Side-chain replacements in a nanobody designed against a Kaiserbacteria toxin

The target was the cytotoxic translational repressor of a toxin-antitoxin stability system from Candidatus Kaiserbacteria.

Target sequence: MEWTFFFSQQAEKFLAHRHLPDTFAIEPVRRAIQKLMGEVVAVDLRKTSGKWVNCYRVRTGKVRVIFSINFERYHVLIEVVDNRGSVYR

Starting nanobody, numbered sequentially along the chain: QVQLVESGGGVVQPGRSLRLSCAASGSISNIIDMGWYRQAPGKQRELVASIVIINGNTNYADSVKGRFTISRDNSKNTMYLQMNSLKPEDTAVYYCYAEKLDDGGGYFNSAYDYWGQGTQVTVSS

This is the structural model for those sequences.
């Protein structure tokens, strides 16, 4: 199945400011989707809470991605792309 | 606010065709996909077909692949479901939907589904 990825303004601004392609966020999220579907994949994936309830967070290197998934319609909403240890406390 | 109005339902014999229409109006910016669900009596509502607005990618339920085609016309506000080779198991109320993202504050926060009132499709001999 083909997944469609939608990026929030925050996520787009982060990627543009760092001159990073969309794949920078999409690659770790694809790995997270594989793990959520039952594959054995090494990925740092957690459910989020508070403001980001019903979202997931994936970490890779110095970067984290917060996103939500619609498994019925095959789309992902990428909410946050930032550096690990940023001001999201 | 999005308003959706379905039309084109009816009673037909097995093997025949129908074309459903869904006209969208109102605040249609940030709609990310549109499509059709159906619900037969005593059953859960199920996705029939969807189309992603930005790239035109389509998805179909396995039970309708090869028989149903979802499309949009060039005017952008009307979506169609062409339903060929209809079977009795296609009998249901068909609902048009639109999914709209709330893009306030630079984050989506939530997605909202908007629904039409439904149009009855009955396939019987």
């Amino acid at each position: 199945m083909e997944w469609t990825f939608f990026f929030s303004q925050q996520a787009e601004k982060f990627l543009a400011h760092r001159h990073l392609p969309d794949t920078f966020a999409i690659e770790p999220v694809r790995r997270a989707i594989q793990k959520l579907m039952g594959e054995v994949v090494a990925v740092d994936l957690r459910k989020t809470s508070g403001k980001w309830v019903n979202c997931y967070r994936v970490r890779t290197g110095k970067v984290r991605v917060i996103f939500s998934i619609n498994f019925e319609r095959y789309h992902v909403l990428i909410e946050v792309v930032d550096n690990r240890g940023s001001v999201y406390r | 606010q999005v308003q959706l109005v379905e039309s084109g339902g009816g009673v037909v014999q097995p093997g025949r065709s129908l074309r459903l229409s869904c006209a969208a109006s109102g605040s249609i910016s940030n709609i990310i996909d549109m499509g059709w669900y159906r619900q037969a009596p005593g059953k859960q509502r199920e996705l029939v077909a969807s189309i992603v607005i930005i790239n035109g990618n389509t998805n179909y339920a396995d039970s309708v692949k090869g028989r149903f085609t979802i499309s949009r016309d060039n005017s952008k506000n009307t979506m169609y479901l062409q339903m060929n080779s209809l079977k009795p198991e296609d009998t249901a109320v068909y609902y048009c939907y639109a999914e709209k993202l709330d893009d306030g504050g630079g984050y989506f926060n939530s997605a909202y589904d908007y629904w039409g009132q439904g149009t009855q499709v009955t396939v019987s001999s």

All structures and effects on binding described here were computed rather than measured.

1. The first variant, I32F/D33R, altered two neighbors in CDR1. I32 had rested against target F6 and H75, while D33 only grazed target R73 and H75. The predicted effect was strongly negative, and the starting design was retained. No reliable binding pose emerged. Phenylalanine may have crowded the site, or the new arginine may have been repelled by target R73.

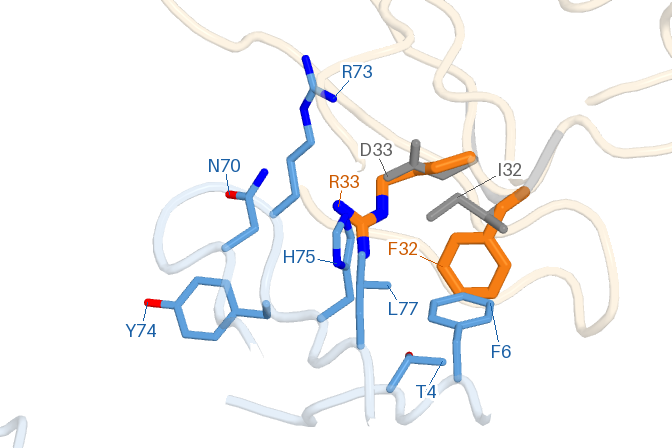
I32F/D33R laid onto the earlier pose near target F6, R73 and H75, with old side chains gray, new ones orange and target residues blue. These views use one predicted model apiece and draw its polar contacts as dashes; the text follows the consensus of the predictions, so the two can differ.

2. N59E/E99L combined replacements in CDR2 and CDR3. N59 had scarcely reached target M1 and R73, whereas E99 formed a salt bridge with target R73 and a hydrogen bond with H75. The calculation heavily disfavored the pair and could not place the nanobody with confidence. Leucine can make neither polar interaction, a plausible cause, although N59E may have contributed.

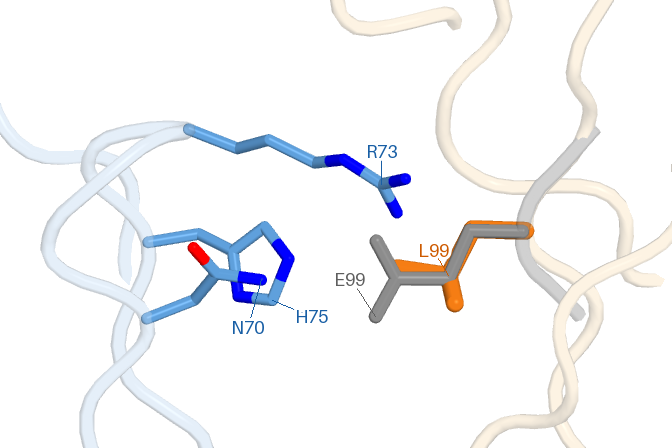
E99L laid onto the earlier pose beside target N70, R73 and H75.

3. G106R/Y107F changed adjacent CDR3 residues. The G106 backbone had hydrogen-bonded to the backbone of target Q9 and Q10, and Y107 lay against target Q10, W52, E79 and V80. Predicted binding was essentially unchanged, and the variant was not kept. R106 preserved the backbone bonds and added packing on Q10, F107 retained all but the E79 contact, and binder G105 gained a backbone hydrogen bond to target Q9. Apparently neither glycine's small size nor the tyrosine hydroxyl was essential.

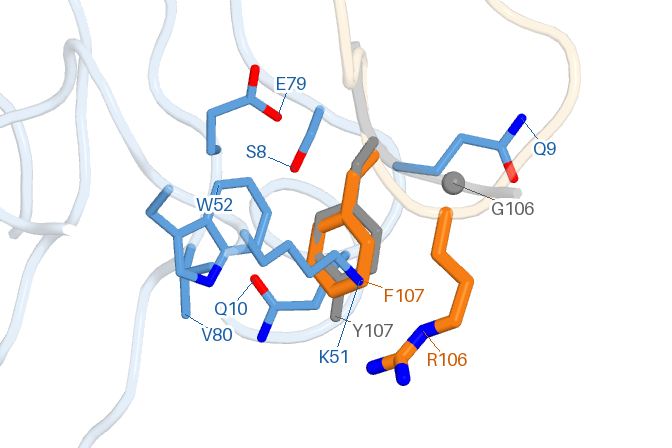
G106R/Y107F with target Q9, Q10, W52, E79 and V80.

4. Y97G removed a side chain at the base of CDR3 that had packed against target R73. Predicted binding was weaker, and the pose became uncertain. An aromatic ring can lie along an arginine side chain, so glycine probably left R73 less well supported, and it may also have loosened the nanobody's own strand.

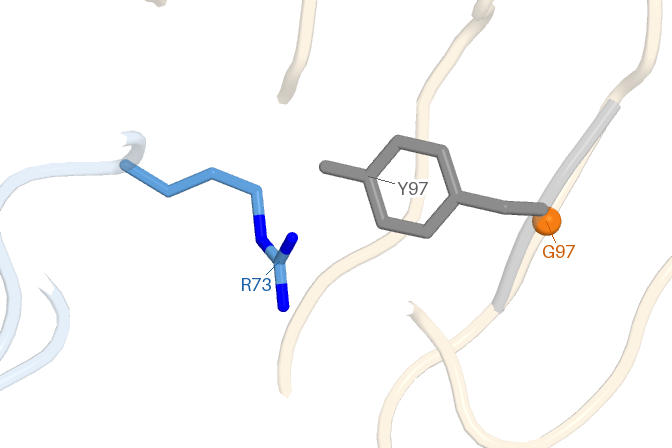
Y97G beside target R73.

5. V52H/Y97W enlarged CDR2 residue V52, which had lightly brushed target T4 and F6, together with the tyrosine that lay on target R73. This was predicted to destabilize the complex severely, and no dependable pose was found. Either new ring could have been too bulky for its site.

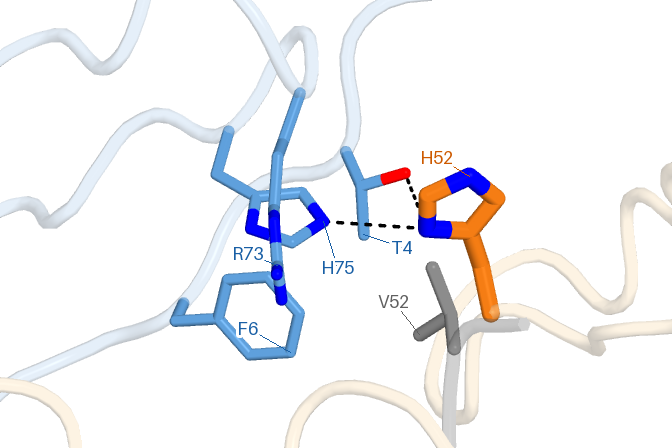
V52H near target T4, F6, R73 and H75.

6. I32W/Y107H replaced the CDR1 isoleucine on target F6 and H75 and the CDR3 tyrosine on target Q10, W52, E79 and V80. Predicted binding was far weaker, with no well-defined arrangement of the two chains. As in variant 1, a ring at binder position 32 accompanied a large loss, which suggested limited room there, though the smaller, more polar H107 could have shared the blame.

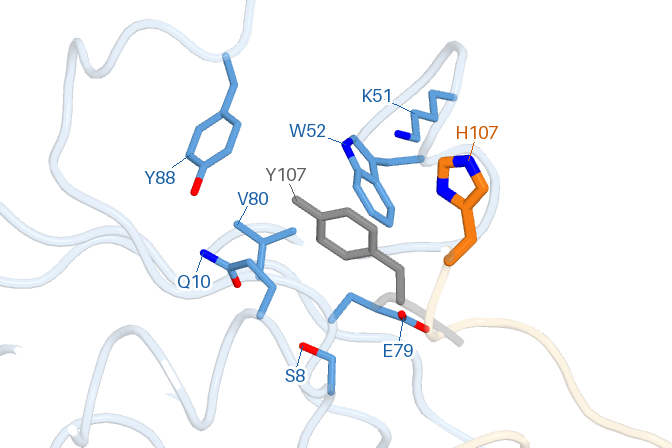
Y107H among target Q10, K51, W52, E79 and V80.

7. G106E/Y107K placed opposite charges in CDR3, where the glycine had bonded to the backbone of target Q9 and Q10 and the tyrosine had covered target Q10, W52, E79 and V80. The predicted effect was negative. E106 lost the backbone bonds and hardly met Q10. K107 hydrogen-bonded to the backbone of target K51 but, of the tyrosine's partners, kept only W52. One new bond apparently could not offset the loss of both backbone pairing and broad ring packing.

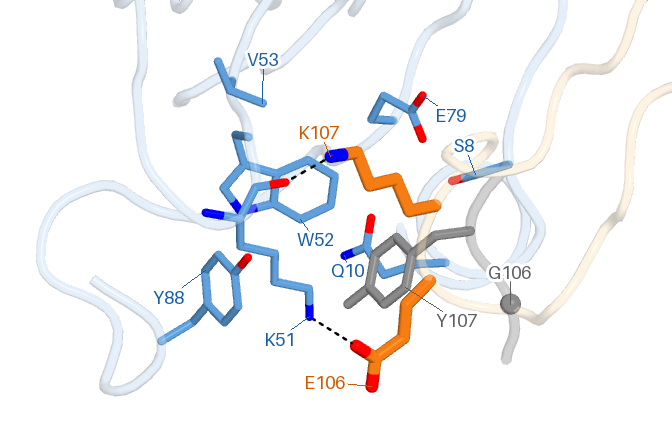
G106E/Y107K near target Q10, K51, W52 and E79.

8. D33S/F108L shortened one side chain in CDR1 and one in CDR3. D33 had only skirted target R73 and H75, while F108 packed on target F6, F7, S8, L77 and E79 and hydrogen-bonded to E79 through its backbone. The calculation expressed no real preference, so the starting design remained. S33 stayed marginally in touch with R73, and L108 reproduced all the phenylalanine's contacts, suggesting that this patch needed hydrophobic bulk more than aromaticity.

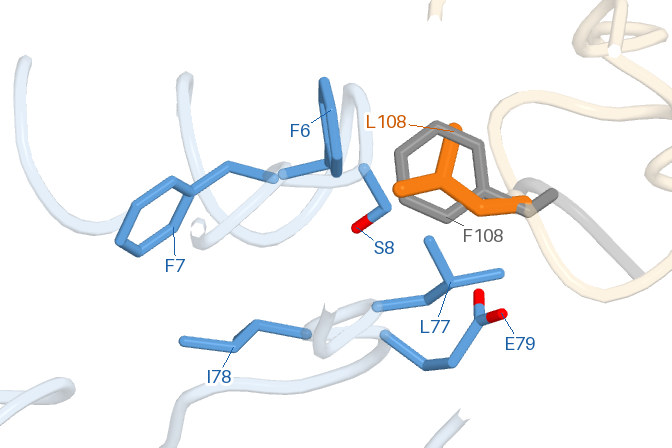
F108L against target F6, F7, S8, L77 and E79.

9. N109M/D113N altered two CDR3 residues, the first of which had made a backbone hydrogen bond to target E79 and the second a salt bridge with target R73. The predicted effect was neutral, and neither replacement was carried forward. M109 kept the backbone bond and added packing on target F7, S8, L77 and E79, while N113 held R73 by a hydrogen bond alone. Nearby, binder F108 traded target F6 for W52, Y107 left W52, and G106 lost its bond to target Q9. Gains and losses seemed to cancel.

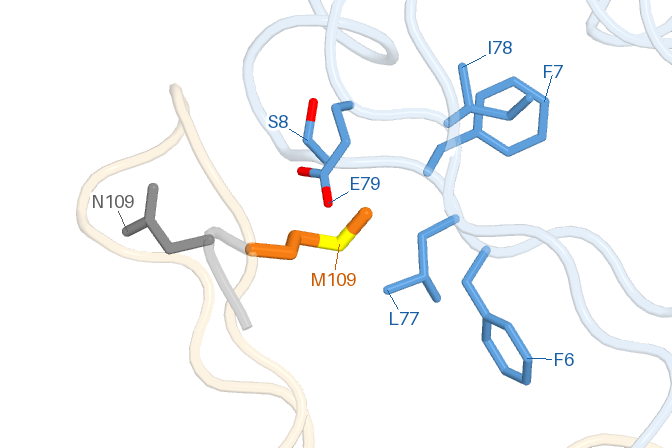
N109M beside target F7, S8, L77 and E79.

10. Y97W/D103E enlarged the CDR3 tyrosine on target R73 and lengthened the CDR3 aspartate that had hydrogen-bonded to target Q9. The pair was strongly disfavored by the calculation, which gave no trustworthy pose. Both variants containing W97 had now fared poorly, consistent with an oversized ring, although neither tested it alone.

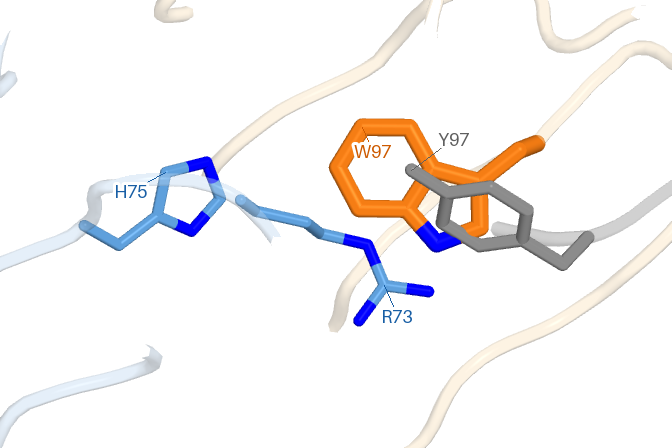
Y97W near target R73 and H75.

11. E99D shortened by one methylene the CDR3 side chain that had formed a salt bridge with target R73 and a hydrogen bond with H75. Predicted binding was much weaker, and the pose could no longer be established. Since the charge was conserved, reach probably mattered too. Leucine in variant 2 had lacked the carboxylate, and aspartate presumably held it too far from its partners.

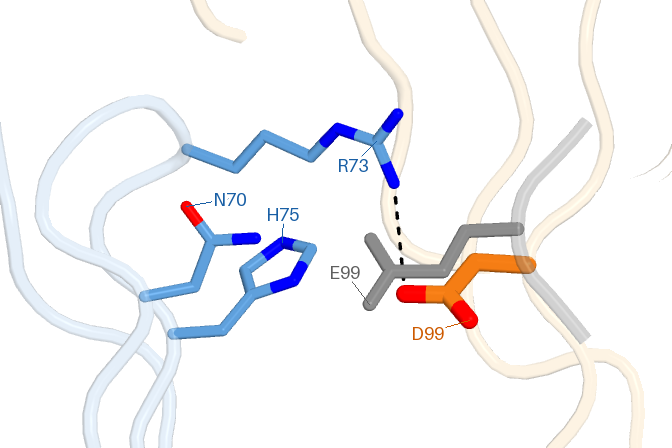
E99D beside target N70, R73 and H75.

12. S110G removed a CDR3 side chain that had made no consistent contact with the target. The replacement was predicted to stabilize the complex, and this variant became the best design so far. The G110 backbone now hydrogen-bonded to target E79, joining those of binder F108 and N109. Glycine's conformational freedom likely let the loop turn another backbone amide toward the carboxylate.

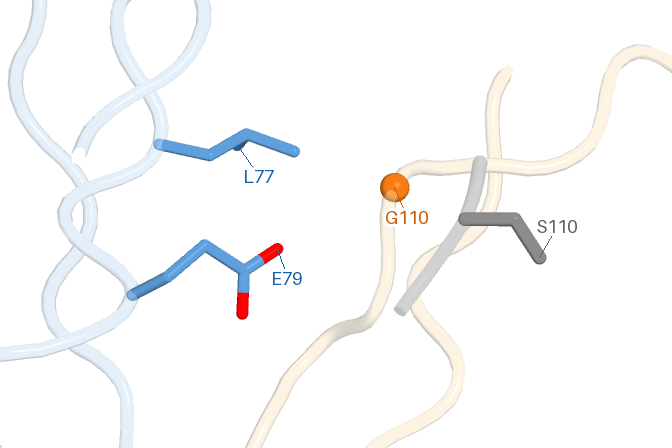
S110G near target L77 and E79.

13. L101V/G106H was made in CDR3 of the S110G design. L101 had lain against target F6 and L77, and G106 had paired with the backbone of target Q9 and Q10. The predicted effect was positive, and both replacements were kept. V101 touched only L77, H106 maintained the backbone pairing, and binder G105 gained a backbone hydrogen bond to target Q9. The loop may have settled better against the target, but the same added bond had brought no net gain in variant 3, so the contacts did not fully explain the result.

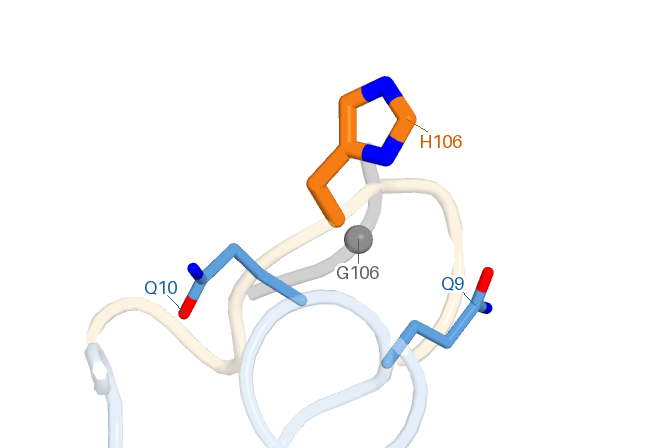
G106H beside target Q9 and Q10.

14. V52I/Y97F extended the CDR2 valine, which by now packed on target T4 and F6, and removed the hydroxyl from the tyrosine on target R73. The calculation favored this variant, making it the best design so far. I52 lay on target T4 and H75, and F97 still rested on R73. Elsewhere in the binder, D33 gained a salt bridge with target R73 and N55 a hydrogen bond to target T4. These modest changes may have seated the nanobody more closely where the larger rings of variant 5 could not, though neither could be credited separately.

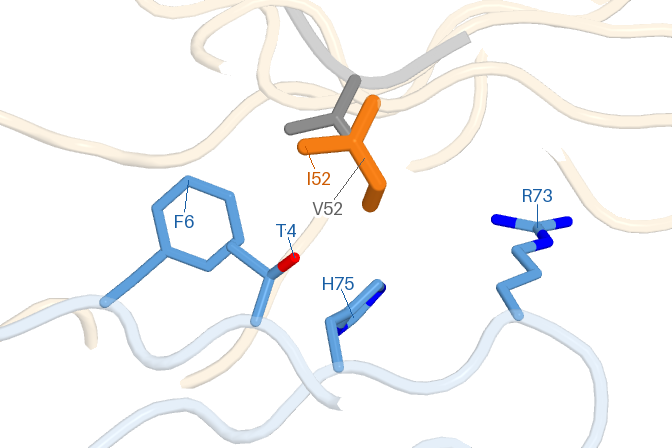
V52I near target T4, F6, R73 and H75.

15. D33Y/N59W introduced aromatic side chains into CDR1 and CDR2. In the best design so far, D33 formed a salt bridge with target R73 and N59 packed on target Y74. The pair was predicted to destabilize the complex greatly and yielded no credible pose. Crowding by either ring was a possible cause, as was the loss of the salt bridge.

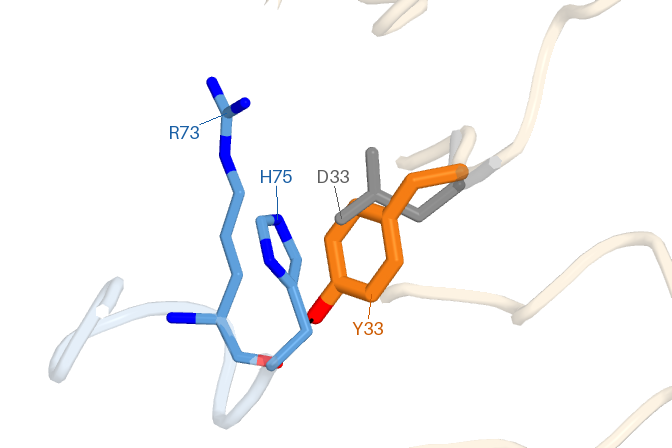
D33Y beside target R73 and H75.

16. D33S/D102Y replaced the same CDR1 aspartate, still paired with target R73, and a CDR3 aspartate that had no persistent target contact. Predicted binding was stronger, and both replacements were carried forward. S33 only grazed R73 and Y102 made no lasting contact, but binder E99 gained packing on target R73 and H75. The salt bridge at position 33 was thus dispensable here, making bulk the likelier problem in variant 15. Removing nearby negative charge may have let E99 settle closer, although the new residues' own contacts did not explain the gain.

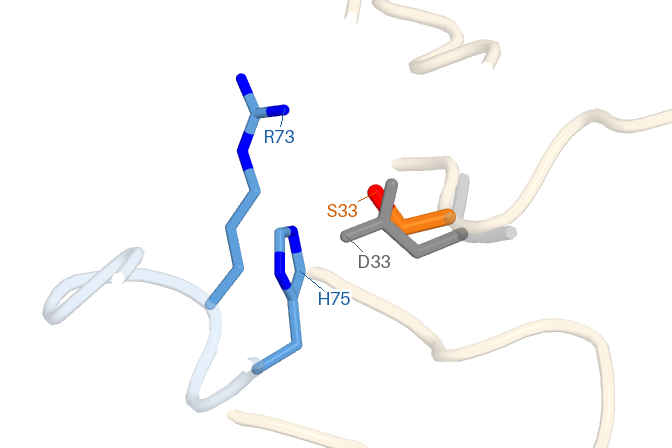
D33S beside target R73 and H75.

17. I52M/Y107E replaced the CDR2 isoleucine on target T4 and H75 and the CDR3 tyrosine, which now lay on target Q10, K51, W52 and V80. The predicted effect was negative, so the preceding design was retained. M52 added contacts with target F6 and R73, and E107 formed a salt bridge with K51 while still touching W52 and V80. However, E107 no longer packed on Q10, and binder G105 lost its bond to target Q9. Together with variant 7, this suggested that an exposed charge was a poor substitute for the ring, though M52 may also have contributed.

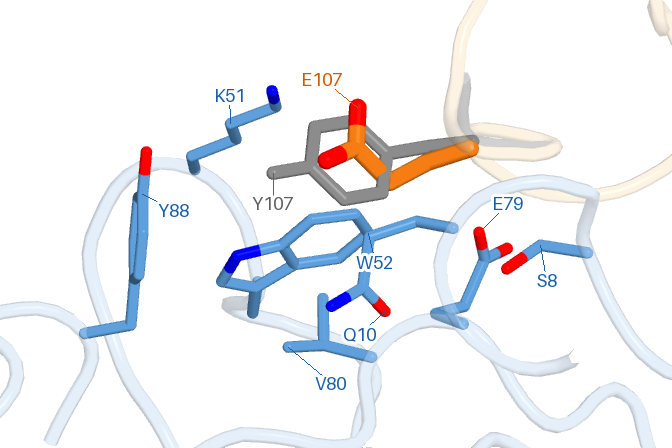
Y107E among target Q10, K51, W52 and V80.

18. D113L put a hydrophobic side chain in place of the CDR3 aspartate that had formed a salt bridge with target R73. The calculation disfavored it, and it was not kept. L113 scarcely reached R73, binder Y37 and E99 lost their packing on that arginine, and Y107 lost contact with target K51. Since asparagine had been tolerated in variant 9, a polar partner at this position probably helped to hold R73 in place.

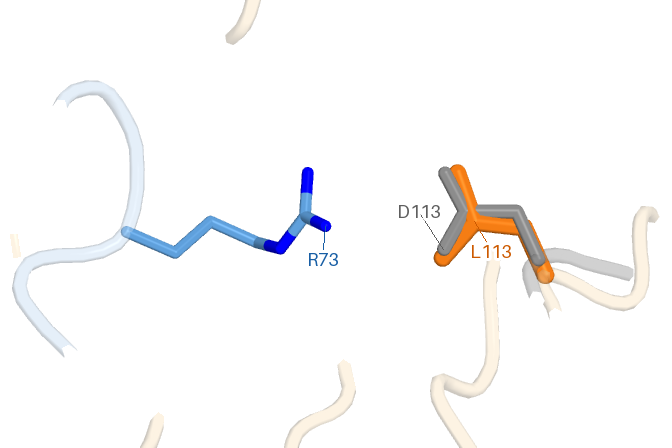
D113L beside target R73.

The best design overall was variant 16, which carried D33S/V52I/Y97F/L101V/D102Y/G106H/S110G. Its predicted binding was far stronger than that of the starting nanobody, and its interface was modelled with confidence.

Final sequence: QVQLVESGGGVVQPGRSLRLSCAASGSISNIISMGWYRQAPGKQRELVASIIIINGNTNYADSVKGRFTISRDNSKNTMYLQMNSLKPEDTAVYYCFAEKVYDGGHYFNGAYDYWGQGTQVTVSS

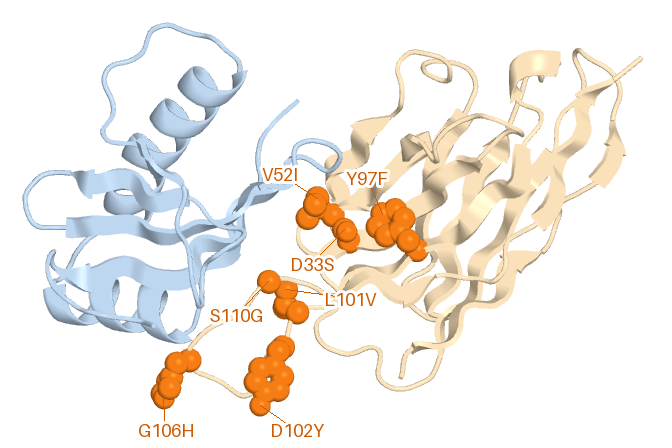
The final complex, with the target pale blue, the binder pale orange and the side chains that differ from the start as orange spheres.

The predictions favored a binder that surrounded target R73 with closely fitted partners. These were a glutamate at position 99, long enough to bond with both R73 and H75, a polar residue at 113, and a phenylalanine or tyrosine at 97. Framework Y37 and L47, which were never varied, covered neighboring target E72, with Y37 also bonding to R73. Aliphatic side chains at binder positions 32, 52, 54 and 101 suited the surface formed by target T4, F6, H75 and L77.

Along CDR3, the calculations favored backbone hydrogen bonds from residues 103, 105 and 106 to the target's S8–Q10 segment and from residues 108–110 to target E79, helped by glycine at 110. Position 107 was best served by tyrosine or phenylalanine against target Q10, W52 and V80, and position 108 by a bulky hydrophobic residue against target F6 and L77. The replacements to avoid, according to the predictions, were aspartate at 99, glycine at 97 and leucine at 113. Variants with large side chains at 32 or 33, tryptophan at 97 or a charge at 107 were also disfavored, although each of these was tested only alongside a second replacement.